Engineer: A tyrosine stands out on this target, the only aromatic residue in a site of mostly small or aliphatic side chains on strands and loops. The protein belongs to the MoaD/ThiS family and comes from Chloroflexota.

The target sequence is MRLHFGGHLSWYDPQKRSHLEIQLARPMQLIELLQELGVPIAEIAVAAVNGQAIALEDARVSNDDRVELYPPVGGGE

The starting design, an 85-residue minibinder, is SRISEIRAAINIIRTFVENDPNLSSKARKELKKILKEIRKIIKKVIKDEDDPKLKKKLKKLLKKLAKALKKNGLEILAKYVASLQ

In silico complex, binder last:
Amino acid sequence: MRLHFGGHLSWYDPQKRSHLEIQLARPMQLIELLQELGVPIAEIAVAAVNGQAIALEDARVSNDDRVELYPPVGGGE
Amino acid sequence: SRISEIRAAINIIRTFVENDPNLSSKARKELKKILKEIRKIIKKVIKDEDDPKLKKKLKKLLKKLAKALKKNGLEILAKYVASLQ
């Protein structure tokens, strides 16, 4: 699976990578994967699987998927 | 900066609009036209960050984009644009 951390999300990767290749033993929920990676769910405003935006709780991912994540923008007021 | 955050969000939305396999040609054309107008205004705001008329026009176009995204079934992206307000 190819994972793209948009914006500052690469900060949560110990090696600060914005593009990761992750091997999944089987299809899984994206939320479960993010919890294993230590990425807080609140940091995700947009999730996309293969170019299509999807509700984070509905996203299931497999090894042949391309996944993109983007954080909230401009909400710190 | 705020304008830099908006520009980044607009580039993200543009990429999804260009590459979404489920958008009709008509919907893609409508959304690309609005995105083009927003990008032009962002360039002007960068040159004159304190012009309230430019910022008001940008806000109006962002509302137009959010409505068009929702109309075309891109509700997640519409919510994302709305959060830029």

Analyst: Every structure and binding outcome here is predicted, and none is measured. Each trial makes swaps in the binder and compares the variant with the reference, the best design so far.

Engineer: Begin with R2Y in helix 1 and S83T in helix 4. Which is predicted to bind more strongly, variant or reference?

Analyst: The starting design has no reliable placement on the target, so Arg2 and Ser83 have no assignable partners. The two designs look equivalent in the predictions. The variant is just as hard to place, and the start remains the reference.

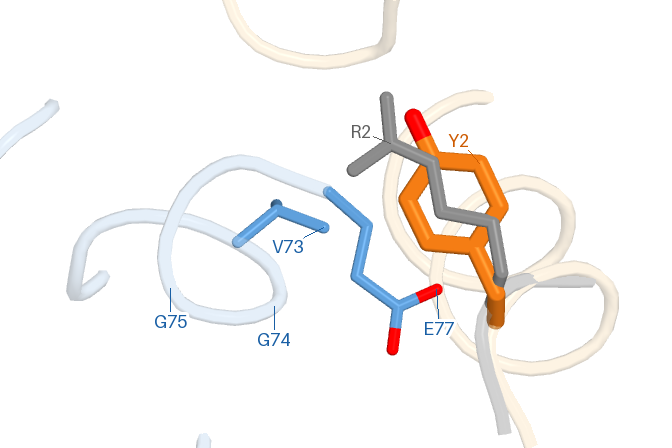
R2Y near target Val73, Gly74, Gly75 and Glu77, with the old side chain gray, the new one orange and target residues blue. These views use one predicted model apiece and draw its polar contacts as dashes; the text follows the consensus of the predictions, so the two can differ.

Engineer: What happens with I76L and Y80M, both in helix 4?

Analyst: The original contacts are again unknown. Predicted binding deteriorates, and the placement stays uncertain. Losing an aromatic ring or changing the branching could matter, but this trial cannot separate them.

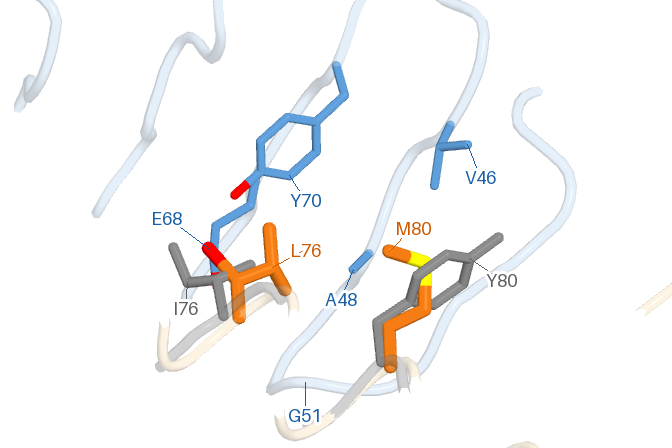
I76L and Y80M near target Val46, Ala48, Gly51, Glu68 and Tyr70, with the old binder laid onto the new pose.

Engineer: Is F16Y in helix 1, together with Y80R, an improvement or a liability?

Analyst: Neither original ring has dependable partners to report. The pair is a predicted liability. Both swaps add polarity, but with the variant also unplaced, contacts offer no explanation.

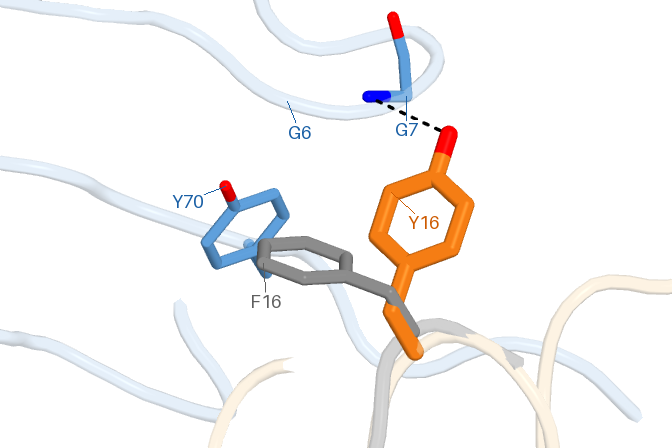
F16Y near target Gly6, Gly7 and Tyr70, with the old binder laid onto the new pose.

Engineer: How does L84M, at the end of helix 4, rank against the reference?

Analyst: Leu84 has no established contact. The variant is predicted to bind more strongly and becomes the reference. The binder now settles into a credible position, with Met84 against target Val73. Methionine's flexible, unbranched chain may fit that valine more easily than a forked leucine does.

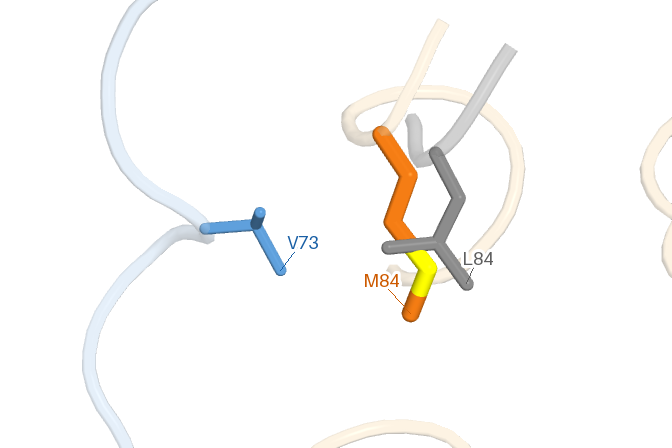
L84M beside target Val73.

Engineer: What does A9Q, in helix 1, do to predicted binding?

Analyst: Ala9 just grazes target Val73. Predicted binding falls sharply, and the model can no longer place the binder reliably. There is probably too little room here for a long polar side chain.

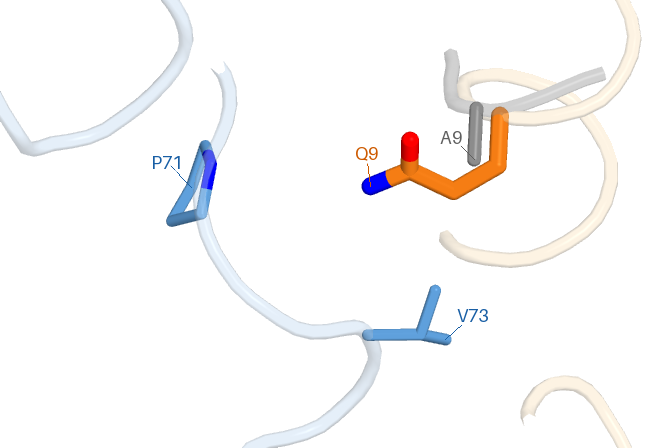
A9Q near target Pro71 and Val73.

Engineer: Does F16H help or hurt?

Analyst: Phe16 lies against target Val46, Ala48, Gly51 and Tyr70. The swap is a large predicted liability, and the binder loses its defined position. Histidine keeps a ring, but its nitrogens need hydrogen-bond partners, which this largely nonpolar patch seems poorly equipped to supply.

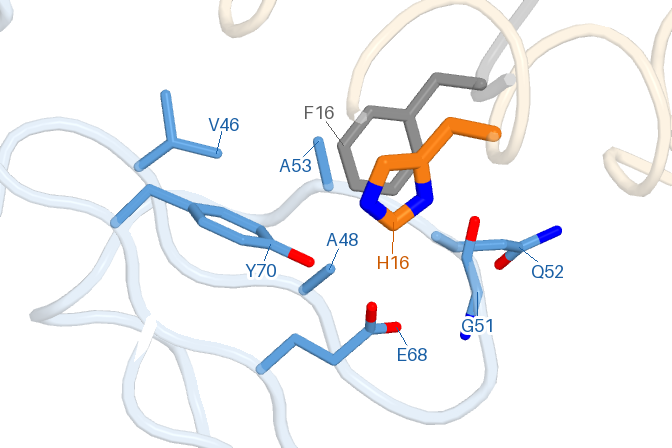
F16H among target Val46, Ala48, Gly51, Gln52, Ala53, Glu68 and Tyr70.

Engineer: Which is expected to be stronger, R2T or the reference?

Analyst: Arg2 brushes Val73, Gly74 and Glu77 in the target's tail. Neither design is stronger in the predictions, so the reference stays. Thr2 makes no lasting contact, while binder Leu77 picks up target Ala53. The arginine apparently contributes little, despite the nearby acid.

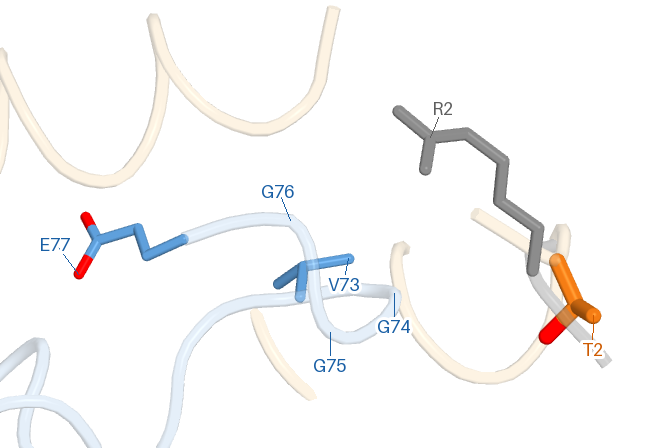
R2T near the target's tail, from Val73 to Glu77.

Engineer: What happens with P21K, in the loop after helix 1?

Analyst: Pro21 rests on target Gln52. Predicted binding stays level, and the swap is not kept. Lys21 has no regular partner, which suggests the proline's contact is dispensable.

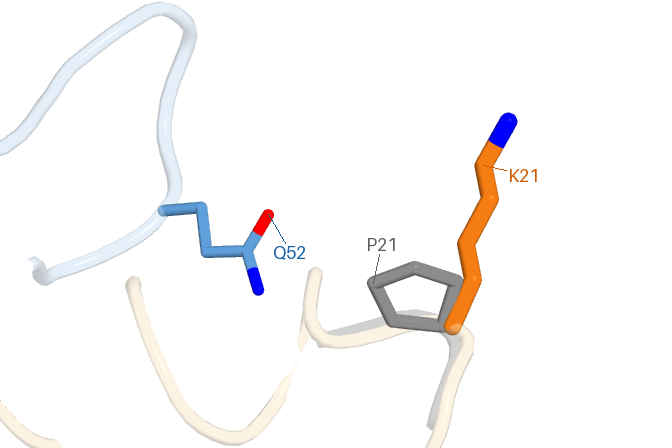
P21K near target Gln52.

Engineer: Is Y80L a gain or a liability?

Analyst: Tyr80 covers target Ala45, Val46 and Val73. The model makes this a severe liability, with no trustworthy placement left. Leucine is hydrophobic too, but probably lacks the reach and broad face to span strand and tail. That fits the earlier setbacks with methionine and arginine here, although those came with other swaps.

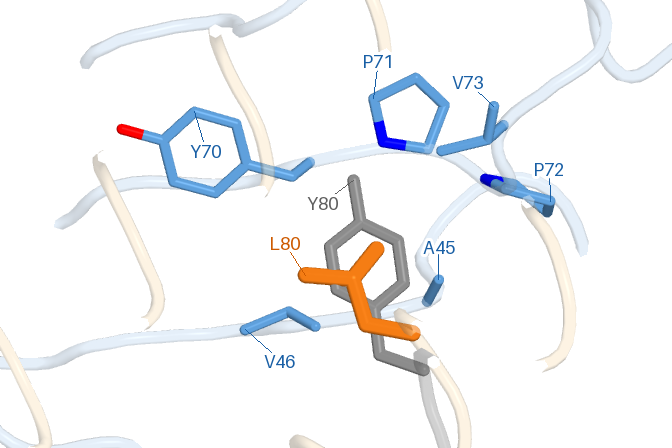
Y80L near target Ala45, Val46, Tyr70, Pro71, Pro72 and Val73.

Engineer: Rank F16L against the reference.

Analyst: Phe16 still sits on target Val46, Ala48, Gly51 and Tyr70. The variant comes out stronger in the predictions and is the new reference. Of those partners, Leu16 keeps only Tyr70. Elsewhere, binder Ala9 closes on target Val73, and binder Asn22 hydrogen-bonds to target Gln52. Binder Glu5 trades its hydrogen bond to the target's Gly74 backbone for simple packing there. A smaller side chain that stays nonpolar, unlike histidine, may let the helix seat better.

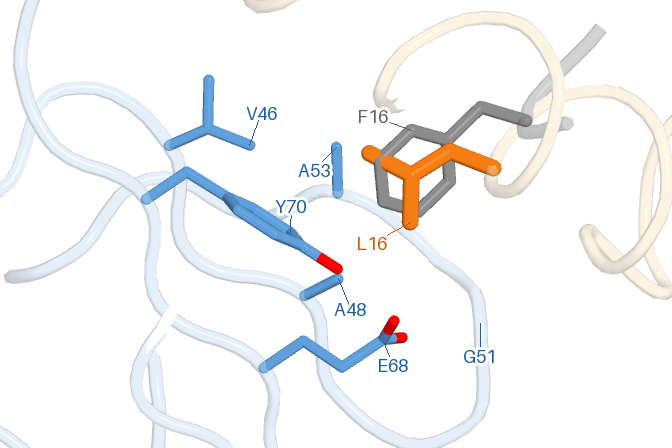
F16L among target Val46, Ala48, Gly51, Ala53, Glu68 and Tyr70.

Engineer: What happens when the binder carries P21R, Y80W and S83G together?

Analyst: Pro21 now touches target Gly51, Tyr80 lies on target Ala45, Val46, Pro72 and Val73, and Ser83 skims that same Val73. Predicted binding improves, and all three swaps enter the reference.

Trp80 covers target Ala45, Val46, Tyr70 and Val73 and hydrogen-bonds to the Pro71 backbone. Arg21 has no persistent partner, and Gly83 still only skims the valine. Binder Glu5 returns from packing to its hydrogen bond, while Leu16 gains target Gly51 and Ile76 gains target Val46. The binder's Ala9 packing and Asn22 hydrogen bond are lost. Tryptophan's broad ring and NH donor offer a plausible explanation, but no trial isolates that swap.

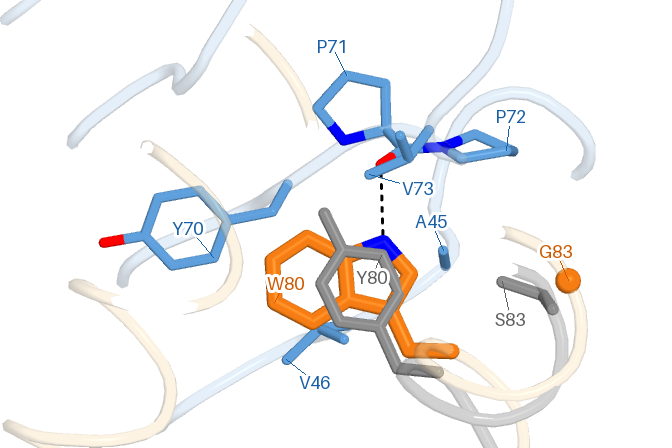
Y80W and S83G near target Ala45, Val46, Tyr70, Pro71, Pro72 and Val73.

Engineer: Do N22L and G83F improve predicted binding or work against it?

Analyst: Asn22 lightly touches target Gln52, as Gly83 does target Val73. Together the swaps are a major predicted liability. Leu22 sits against the glutamine, and Phe83 only brushes target Val73 and Gly76. These contacts don't explain the drop, and neither swap can be singled out.

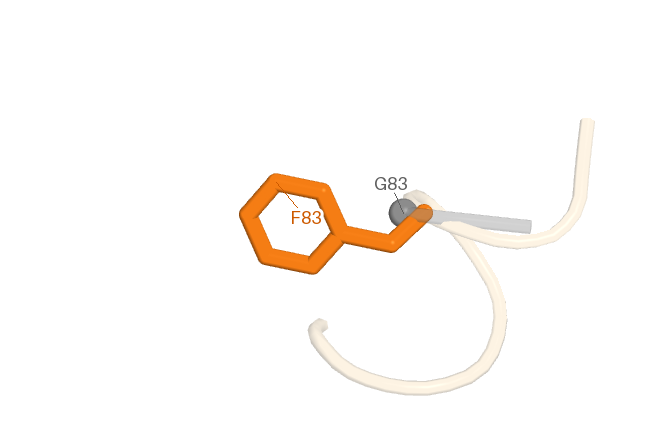
G83F, with no target residue close enough to be drawn.

Engineer: How does L77P, in helix 4, compare with the reference?

Analyst: Leu77 nestles against target Val46 and Ala53. The reference is predicted to bind far more strongly, and the variant has no dependable placement. Proline removes the leucine's reach and lacks a backbone NH, so it probably also distorts the helix carrying Trp80 and Met84.

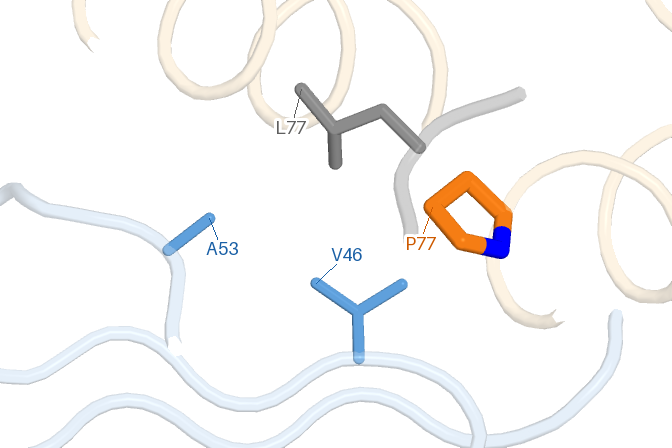
L77P near target Val46 and Ala53.

Engineer: What does R14E, in helix 1, do?

Analyst: Arg14 has no consistent contact with the target. Predicted binding holds level, and the reference is unchanged. Glu14 has no partner either, so the charge reversal probably falls outside the interface.

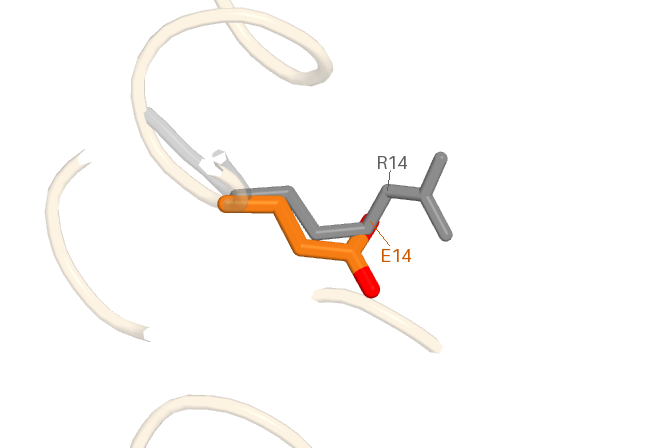
R14E, with no target residue close enough to be drawn.

Engineer: Is I12L, in the same helix, a benefit or a liability?

Analyst: Ile12 leans on target Tyr70. The swap is a large predicted liability. Leu12 still reaches the tyrosine, but binder Ile76 loses target Val46. The two side chains are isomers, so shape is the likely cause: moving the branch may disturb how helices 1 and 4 meet the target together.

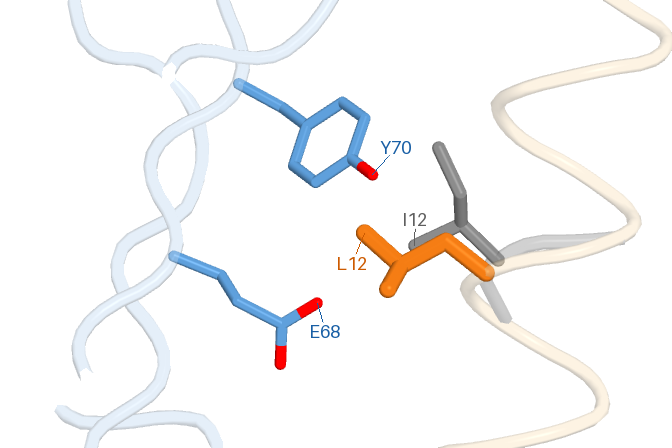
I12L near target Glu68 and Tyr70.

Engineer: Which is predicted to bind more strongly, L77Y or the reference?

Analyst: Leu77 has target Val46 and Ala53 as partners. The reference wins by a wide predicted margin. Tyr77 keeps the alanine but loses the valine, and binder Ile76 shifts from target Ala55 to Ala53. The ring seems too bulky for the spot. Taken with the proline result, this suggests a need for a medium-sized, helix-friendly aliphatic residue.

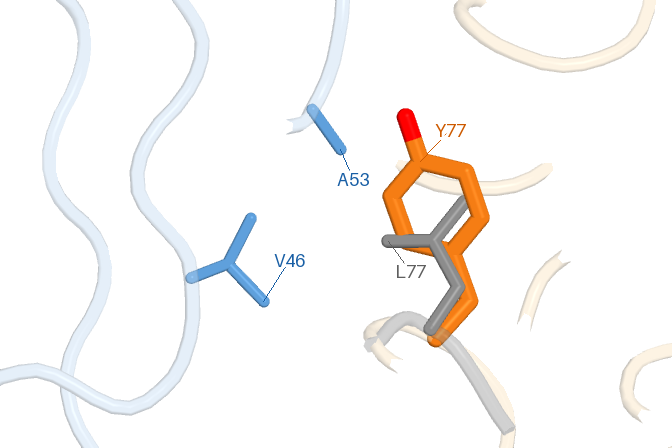
L77Y near target Val46 and Ala53.

Engineer: What happens to modelled binding with M84Y?

Analyst: Met84 lies against target Val73. Binding is expected to deteriorate greatly. Tyr84 touches the same valine, so the contacts alone don't account for it. Since methionine also outranks leucine here, a slim, adaptable chain may be what fits.

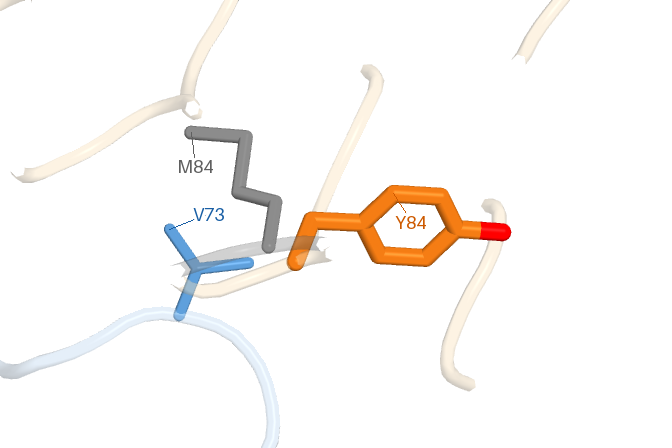
M84Y beside target Val73.

Engineer: Do R2F and L74A, the latter in the loop before helix 4, help or hurt?

Analyst: Arg2 now only grazes target Gly74 and Glu77, and Leu74 has no regular target partner. The pair improves predicted binding and is carried forward. Phe2 lies on target Val73 and Gly74, while Ala74 stays clear of the target. Binder Arg21 now rests on target Gln52 and hydrogen-bonds to it through its own backbone, and binder Leu77 loses target Ala53.

A flat ring may suit the tail, where glycine leaves the backbone exposed. Still, L74A could contribute by reshaping the binder's loop, and tyrosine at position 2 brought no predicted gain alongside S83T in the unplaced starting design.

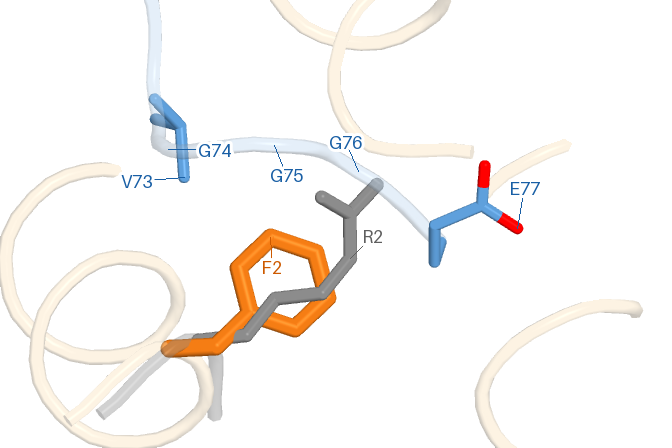
R2F beside the target's tail, from Val73 to Glu77.

Engineer: Which design is best overall?

Analyst: That variant, carrying R2F, F16L, P21R, L74A, Y80W, S83G and L84M. It is predicted to bind far better than the start, with a confidently modelled interface.

Its sequence is SFISEIRAAINIIRTLVENDRNLSSKARKELKKILKEIRKIIKKVIKDEDDPKLKKKLKKLLKKLAKALKKNGAEILAKWVAGMQ

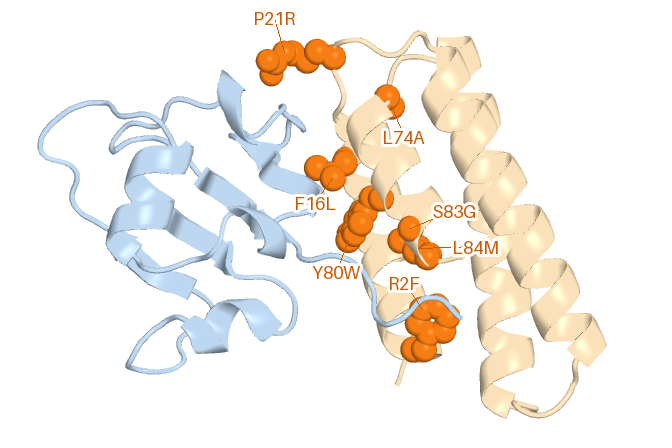
The whole final complex, with the target pale blue, the binder pale orange and side chains that differ from the start as orange spheres.

Engineer: So what does this target want from a binder?

Analyst: The predictions favor a closely fitted nonpolar face built from helices 1 and 4. At its center is a broad aromatic at binder position 80, with tryptophan spanning target Ala45, Val46, Tyr70 and Val73 and bonding to the Pro71 backbone. Binder Ile76 covers target Val46, Ile54 and Ala55, and Leu77 adds to the packing on Val46. Flexible Met84 meets target Val73, as does Phe2, though the ring's own contribution is less certain.

Along helix 1, the predictions favor a small residue at position 9, isoleucine at 12 against target Tyr70, and leucine at 16 by target Gly51. Hydrogen bonds line the edges, from binder Glu5 to the target's Gly74 backbone and from the backbones of binder Asn19 and Arg21 to target Gln52. Binder positions 14 and 21 appear tolerant of side-chain changes.

The predictions argue against polar replacements at binder positions 9 and 16, leucine at 12 or 80, proline at 77, tyrosine at 77 or 84, and N22L combined with G83F. Hydrophobicity alone seems insufficient on this surface, where each side chain also needs the size and branching that suit its spot.